Tuning a nanobody interface against a ComEA family protein

The target is a ComEA family DNA-binding protein from Candidatus Cyanaurora vandensis, and the binder is a nanobody (VHH).

Target sequence: QHKKHVTIHHKHRRPALGDAPTVRSAPLKPDAPKTVKSSTVVVDLNRATATELQQVKGIGKATADKIMAGRPYTAPTELVTKKVMSQKQFDKYKAQFTVTQ

Starting nanobody: QVQLQQSGGGLVQAGGSLRLSCAASGRISSDYSMGWFRQAPGKEREFVGGIRWSSGMLTYADSVRGRFTISRDDAKATVYLQMNSLKPEDTAVYYCATYTYLGGIVDEDKVDIWGQGTQVTVSS

A model of the two together, with the target as the first chain:
């Protein structure tokens, strides 16, 4: 993650490479997982990490811990029958849950 | 060396469905993802969706969420892209890809290995 170069510098009106680089060899973006909420993800109730579970809106750390404690699941509706969440909460987010066989 | 072999693709009318397949041969890193990108004429290659192999977590670009579904066959190291409710804007060359999991939407410069590409054409 250091180095190179390459990249940038008089194109399309952004800063160009012609001078000292505006970007060093250091990492350009953080790549560590974060607890970011997203409607574009689907989590596996049996395999997802606690951090991955928390990417679903409505799931904080406490709910993620309850999900993990209730494993294994054979169907996402077991989140309700095992009292991990209410039916109302489940209906709101159910498209973001899956269970692998 | 790992190779990605794609199959599927073709011509379909709007509203139709297609299924793409991508099989990996050889050894991939222990915490990898497989996914799909697409490139329409005159556009940059963009992420469509992917699956993290270890956790099964799926990620989709907003433009395909609800219409495209990714699944896998662990025994065959194969990922599938089921494309439903296809629109003319989905016309593109679709590429299978492997990458190390980074979370979220994946930029093409993070891809480790590309498949050969397959054309999907959606007529109106």
């Amino acid at each position: 993650q250091h180095k190179k170069h390459v990249t940038i510098h008089h194109k399309h009106r952004r800063p160009a490479l012609g001078d000292a680089p505006t970007v060093r060899s250091a990492p350009l973006k953080p790549d560590a997982p974060k607890t970011v909420k997203s409607s574009t993800v689907v989590v596996d109730l049996n395999r997802a990490t606690a951090t991955e579970l928390q990417q679903v809106k409505g799931i904080g750390k406490a709910t993620a811990d309850k999900i993990m404690a209730g494993r294994p699941y054979t169907a996402p509706t077991e989140l309700v029958t095992k009292k991990v969440m209410s039916q109302k909460q489940f209906d709101k987010y159910k498209a973001q849950f899956t269970v692998t066989q | 060396q790992v190779q990605l072999q794609q199959s599927g693709g073709g011509l379909v009318q709007a509203g139709g469905s297609l299924r793409l397949s991508c099989a990996a041969s050889g050894r991939i890193s222990s915490d990898y993802s497989m996914g799909w990108f697409r490139q329409a004429p005159g556009k940059e290659r963009e992420f469509v969706g992917g699956i993290r192999w270890s956790s099964g977590m799926l990620t989709y670009a907003d433009s395909v969420r609800g219409r495209f579904t990714i699944s896998r066959d662990d025994a065959k190291a194969t990922v599938y892209l089921q494309m439903n409710s296809l629109k003319p804007e989905d016309t593109a060359v679709y590429y299978c890809a492997t990458y190390t999991y980074l979370g979220g939407i994946v930029d093409e410069d993070k891809v480790d290995i590309w498949g050969q590409g397959t054309q999907v054409t959606v007529s109106s």

Every complex here is modeled, so structures and binding outcomes alike are predictions, not measurements. Numbering is sequential along each chain and follows no antibody scheme.

The starting design sits mainly on its CDR2. Binder Leu58 and the nearby framework residue Tyr60 make backbone hydrogen bonds to the backbone of target Val42 and Thr40, respectively, along a strand. Binder Met57 lies between that strand and a helix, touching target Val41 and Glu52. The same glutamate takes a salt bridge from binder Arg52 and a hydrogen bond from binder Ser55. Framework Arg72 sits near the like charge of target Arg47. Each candidate is made from, and compared with, the best design so far, called the working design.

1. M57W/L102K enlarges the methionine that touches target Val41 and Glu52, and puts a charge at a CDR3 position with no lasting target contact. The candidate ranks far worse, and the model cannot place it reliably. Tryptophan may be too bulky for the space between strand and helix, but the two changes cannot be separated.

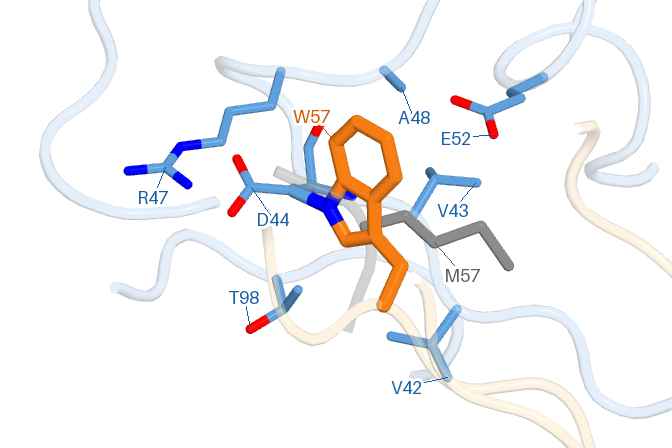
M57W, with the old side chain in gray, the new one in orange and target residues, including Val42, Val43 and Glu52, in blue. In every panel, a dashed line is a polar contact in that particular model; the text counts only contacts that most of the models share.

2. T59N replaces a CDR2 threonine that only brushes target Thr40 and Val41. The ranking is about the same, so Thr59 stays. Asn59 hydrogen bonds to target Ser39, and a shift in pose brings binder Met57 to target Gln55 and binder Asp62 to target Ser38. The new polar contacts may only repay the cost of displacing water.

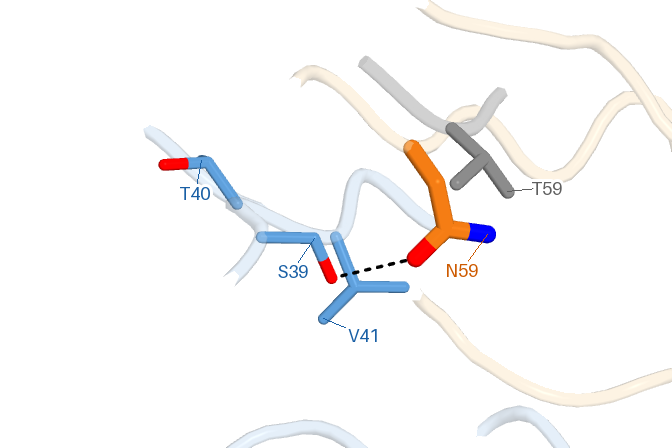
T59N beside target Ser39, Thr40 and Val41.

3. M57A cuts the side chain lying against target Val41 and Glu52 down to a methyl group. This ranks far worse. No dependable binding mode emerges, which suggests that the interface needs substantial nonpolar bulk at position 57.

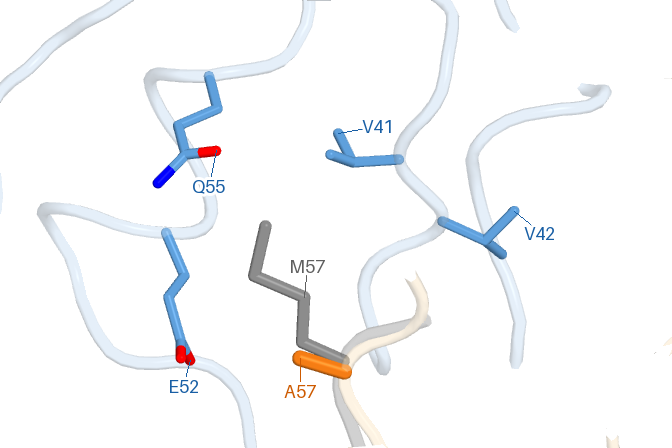
M57A laid onto the earlier pose, with target Val41, Val42, Glu52 and Gln55.

4. S54G removes a CDR2 side chain that grazes target Arg47. The candidate ranks far better and becomes the working design. Gly54 has no lasting target contact itself, but the pose shifts: binder Ser55 now rests against target Arg47, binder Thr59 meets target Val41, and framework Asp62 pairs its backbone with that of target Ser38. Glycine allows backbone angles that other residues disfavor, so it plausibly lets the loop settle and extend the pairing along the strand.

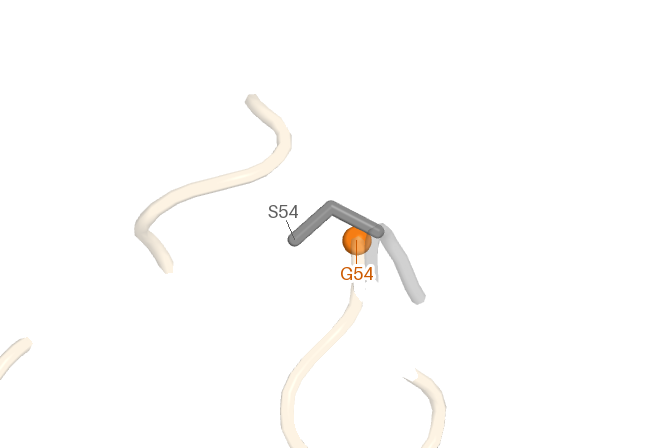
S54G, with no target residue near enough to draw.

5. L58R changes the leucine that both lies against target Val42 and bonds to its backbone. It ranks far worse. Arg58 keeps both interactions, but the binder moves. Although binder Met57 gains contact with target Val41, Asp62 loses hydrogen bonds to target Ser38 and Thr40, Ser55 leaves target Arg47, and binder Lys110 approaches the like charge of target Arg24. A long, charged side chain probably suits the valine's surface poorly, with the cost appearing elsewhere.

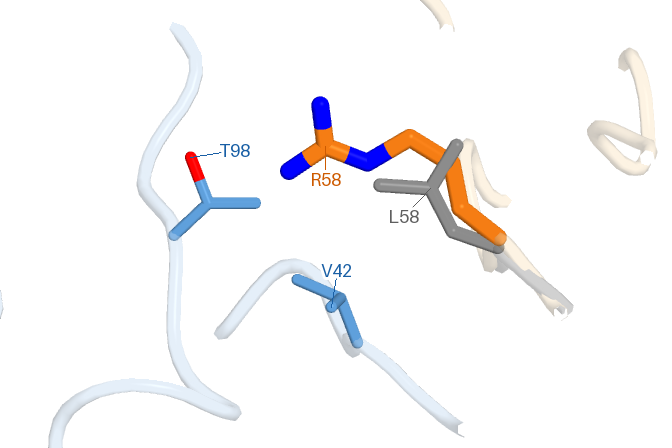
L58R near target Val42 and Thr98, with the old binder laid onto the new pose.

6. G56S adds a small polar side chain where glycine just reaches target Val42. The result ranks worse. Ser56 hydrogen bonds to target Arg47 in a shifted pose, but in this setting the bond apparently does not make up for losing glycine's flexibility.

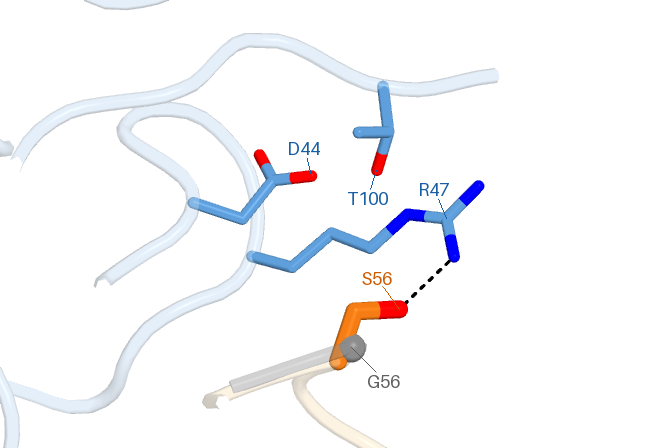
G56S with target Asp44, Arg47 and Thr100.

7. I105V shortens a CDR3 side chain that lies along target Lys37, Ser38 and Ser39. The ranking hardly moves, and Ile105 is kept. Valine still covers the first two of those residues, so the extra reach to the third seems to matter little.

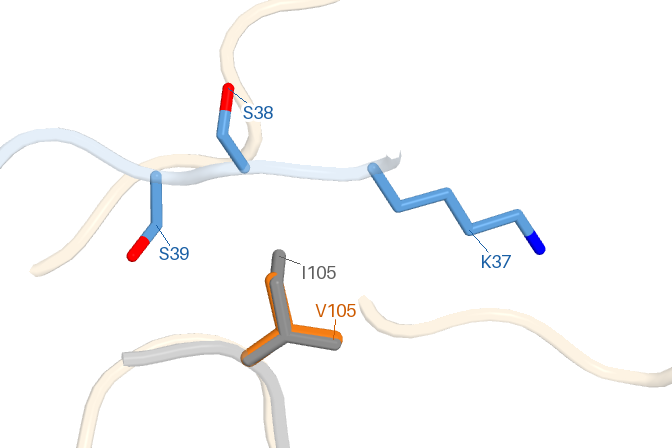
I105V against target Lys37, Ser38 and Ser39, with the old binder laid onto the new pose.

8. L102P alters a CDR3 leucine that, in the current working design, leans on target Glu52. This candidate ranks worse. Pro102 makes no persistent contact, although the shifted pose adds a hydrogen bond from the binder's Gly54 backbone to target Arg47 and brings Met57 against target Val41. Lost packing or proline's restricted backbone could be responsible.

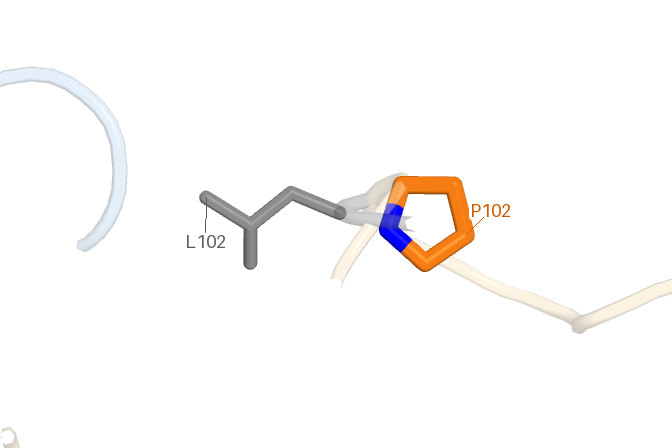
L102P with the old binder laid onto the new pose and no target residue within drawing range.

9. G56S/M57F revisits the glycine next to target Val42 and puts a ring in place of the methionine, which now touches target Val43 and Glu52. The pair ranks better, and both changes enter the working design. Ser56 bonds to target Arg47, while Phe57 spans target Val41, Val43, Glu52 and Gln55. As the pose adjusts, binder Ser55 and Thr59 lose their packing against target Arg47 and Val41. Since G56S alone ranks worse on the same background, the gain points to phenylalanine, whose flat ring probably fills the space between strand and helix more fully. Whether Ser56 helps beside it is untested.

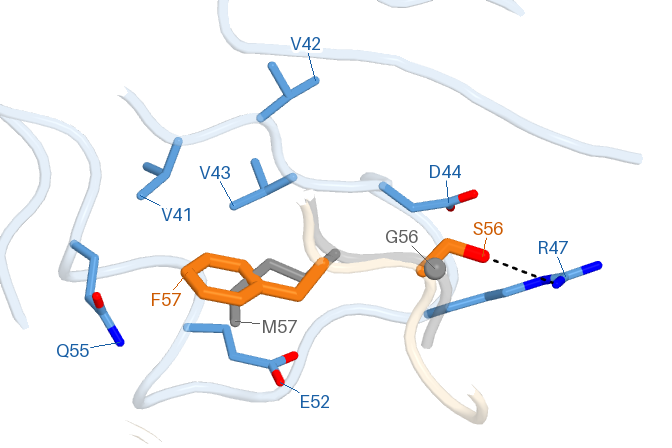
G56S/M57F among target Val41, Val43, Arg47, Glu52 and Gln55, with the old binder laid onto the new pose.

10. F57L swaps the ring covering target Val41, Val43, Glu52 and Gln55 for a smaller, branched side chain. It ranks worse. Leucine holds the first three contacts but falls short of Gln55, suggesting that reach and shape matter here as well as hydrophobicity.

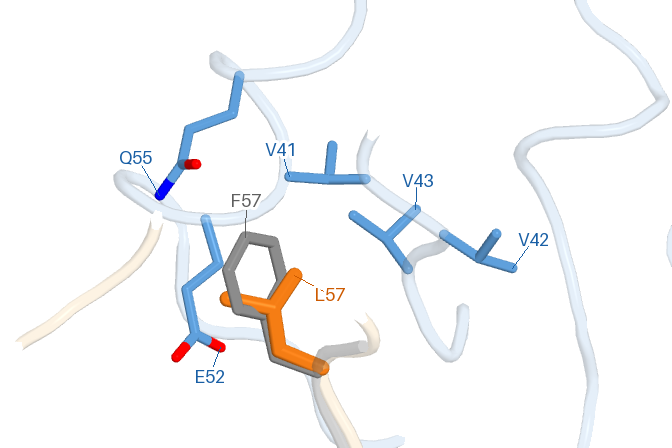
F57L with target Val41, Val42, Val43, Glu52 and Gln55.

11. F57N puts a short amide in place of the same ring, between the target's valines and its helix. The candidate ranks far worse, with no trustworthy pose. Asparagine would cover less surface and would probably bury polar groups without partners.

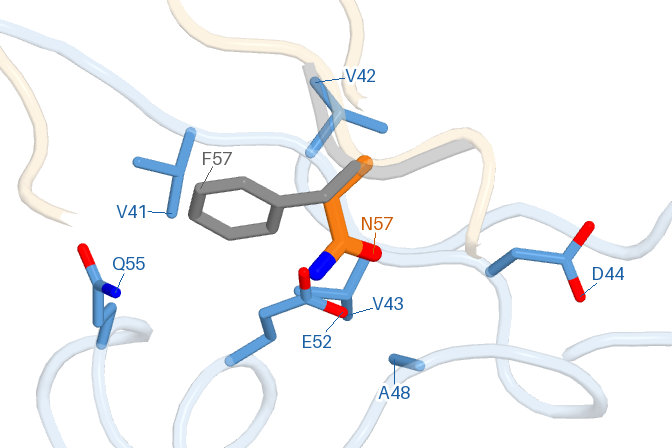
F57N laid onto the earlier pose, near target Val41, Val43, Glu52 and Gln55.

12. S55Y/S56E replaces two serines that hydrogen bond to target Glu52 and Arg47, respectively. Together they rank far worse. The nanobody adopts a different pose, in which Tyr55 bonds to target Gln55 and Glu56 has no stable partner, so no salt bridge to target Arg47 forms. The turn may lack room for larger residues, though neither change can be blamed alone.

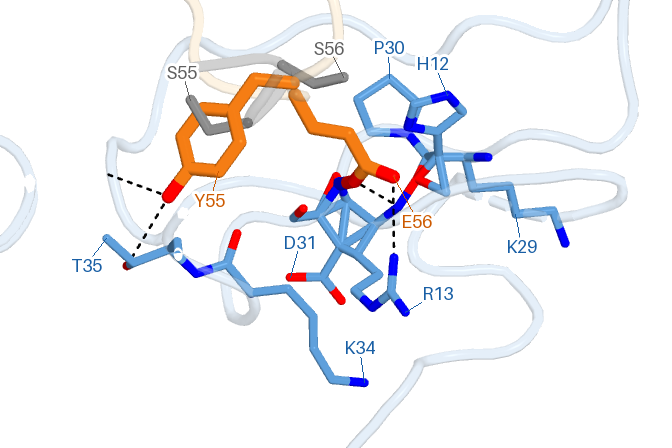
S55Y/S56E with the old binder laid onto the new pose, showing target residues including His12, Arg13, Lys29 and Lys34.

13. D109E lengthens an acidic CDR3 residue that has no regular contact with the target. The ranking is essentially unchanged, and Asp109 stays. Glutamate finds no partner either, as one might expect of a conservative change outside the interface.

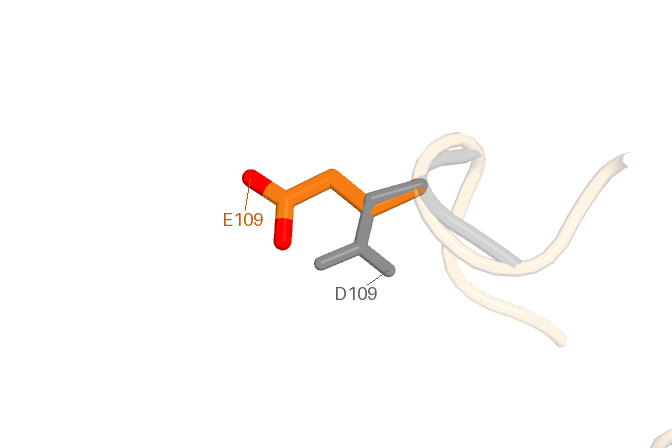
D109E with the old binder laid onto the new pose and no target residue close enough to show.

14. G104W places the largest side chain at a CDR3 glycine that skims target Ser39. This ranks worse. Trp104 only grazes target Thr35, while the shifted binder loses the Asp62 hydrogen bonds to target Ser38 and Thr40 and the Ile105 contact with target Ser39. The bulk seems to disturb this end of the interface while adding little.

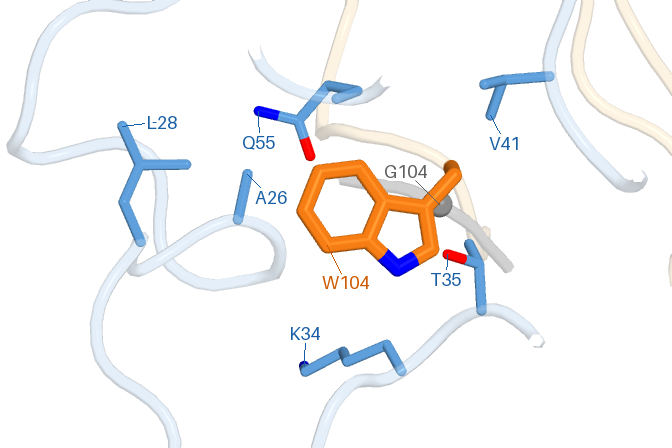
G104W with the old binder laid onto the new pose, showing target residues including Lys34, Thr35, Val41 and Gln55.

15. F57L/Y101L puts leucine in place of both the ring bridging the target's strand and helix and a CDR3 tyrosine without lasting target contact. The combination ranks worse. Leu57 again misses target Gln55, and Leu101 stays unengaged. The outcome resembles F57L alone, so the second change offers no evident rescue.

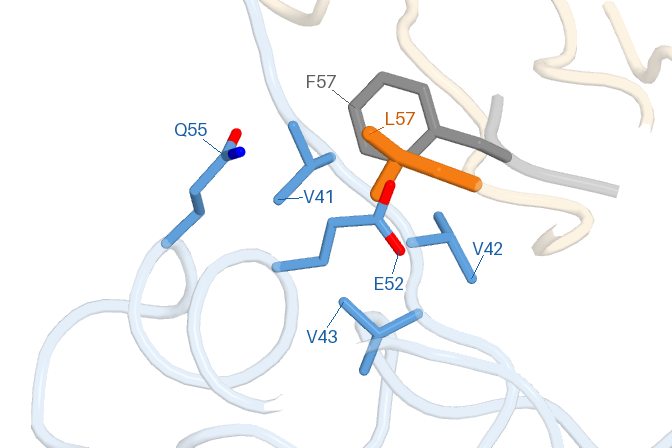
The F57L change beside target Val41, Val42, Val43, Glu52 and Gln55.

16. G54E/S55N changes the glycine at the edge of target Arg47 and the serine bonded to target Glu52. It ranks worse, despite several new contacts. Asn55 keeps the Glu52 bond, lies against target Arg47 and bonds to its backbone, and binder Tyr101 also engages Glu52. However, Glu54 hardly reaches the arginine, and binder Ser56 loses its bond to it. Giving up glycine at 54 may be the cost, which would agree with candidate 4, but this pair does not isolate it.

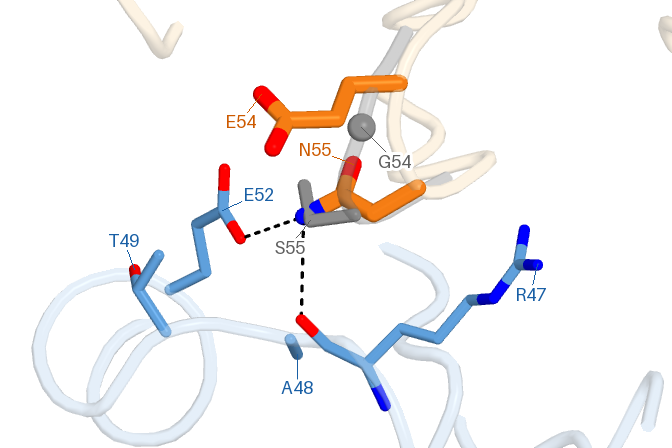
G54E/S55N with target Arg47, Ala48, Thr49 and Glu52.

17. G103F adds a ring at a CDR3 glycine that lightly touches target Gln55. The candidate ranks better and takes over as the working design. With a shift in pose, Phe103 lies across target Thr51, Glu52 and Gln55. These helix residues are polar, but their methyl and methylene groups offer a surface for a ring, and covering it is the likely benefit.

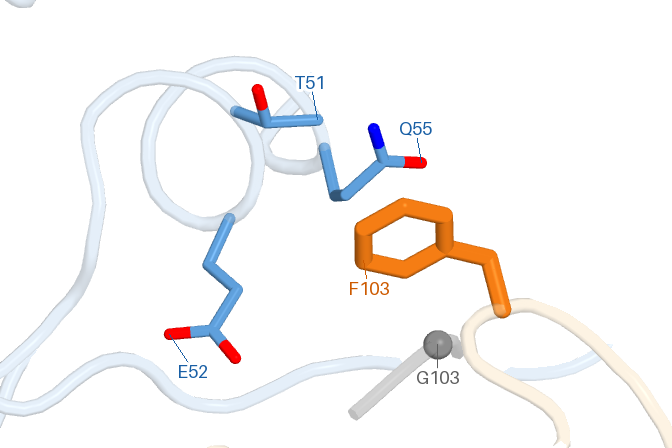
G103F with target Thr51, Glu52 and Gln55.

18. T59I makes a hydrophobic residue of the threonine loosely touching target Ser39, Thr40 and Val41. The result ranks worse. Isoleucine touches the same residues just as lightly, and the pose shifts so that binder Ile105 loses target Lys37. The contacts at position 59 do not themselves explain the drop.

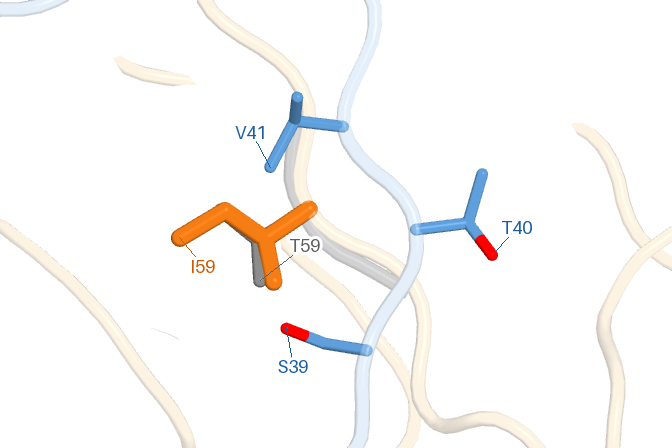
T59I near target Ser39, Thr40 and Val41, with the old binder laid onto the new pose.

19. F57K substitutes a flexible, positive side chain for the ring on target Val41, Val43, Glu52 and Gln55. It ranks far worse, and its placement becomes uncertain. Any attraction to the glutamate is probably outweighed by losing the ring and pressing a charge against the valines.

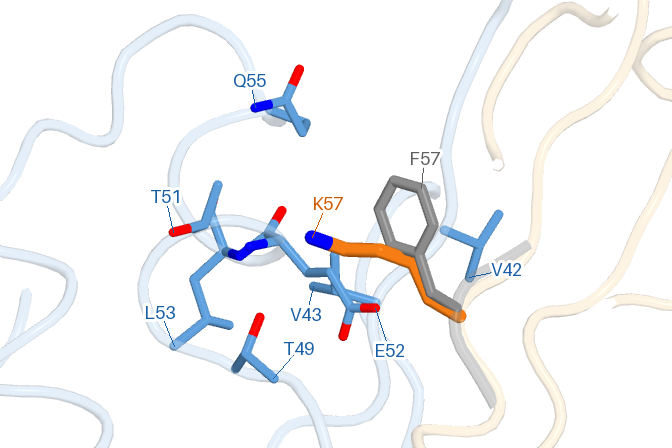
F57K laid onto the earlier pose, near target Val42, Val43, Glu52 and Gln55.

The best design overall is candidate 17, which carries S54G/G56S/M57F/G103F. It ranks far better than the start, and its interface is predicted with confidence.

Final nanobody: QVQLQQSGGGLVQAGGSLRLSCAASGRISSDYSMGWFRQAPGKEREFVGGIRWGSSFLTYADSVRGRFTISRDDAKATVYLQMNSLKPEDTAVYYCATYTYLFGIVDEDKVDIWGQGTQVTVSS

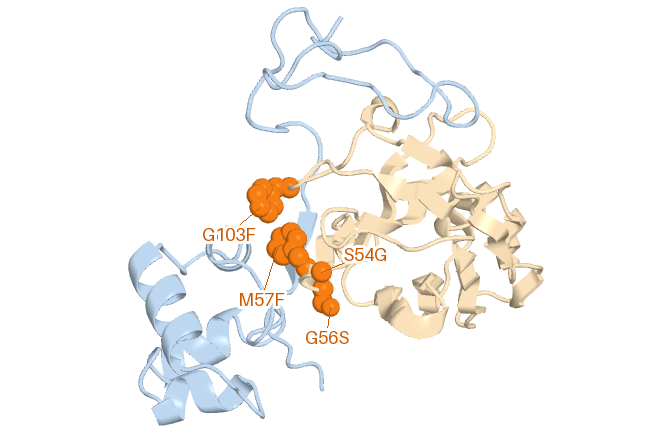
The whole final complex, with the target in pale blue, the binder in pale orange and the side chains that differ from the start as orange spheres.

Against this target, the predictions favor a binder that pairs with the strand and covers the neighboring helix. Binder Leu58, Tyr60 and Asp62 supply backbone bonds to target Val42, Thr40 and Ser38. Around that stretch, binder Arg65 bonds to target Thr40, Ile105 lies along target Lys37 to Ser39, and Asp107 forms a salt bridge with target Lys34. Position 57 is the best-supported anchor: phenylalanine is preferred, methionine and leucine are lesser options, and small, polar or positive replacements rank far worse. A second phenylalanine at 103 covers more of the helix, where binder Arg52 and Ser55 hold target Glu52.

The predictions also favor a compact CDR2 turn with glycine at 54, leucine over arginine at 58, a small polar residue at 59, and either isoleucine or valine at 105. They argue against proline at 102, tryptophan at 104 and enlarging 55 and 56 together. Extra hydrogen bonds alone are a poor guide here, since several candidates gain them without ranking better.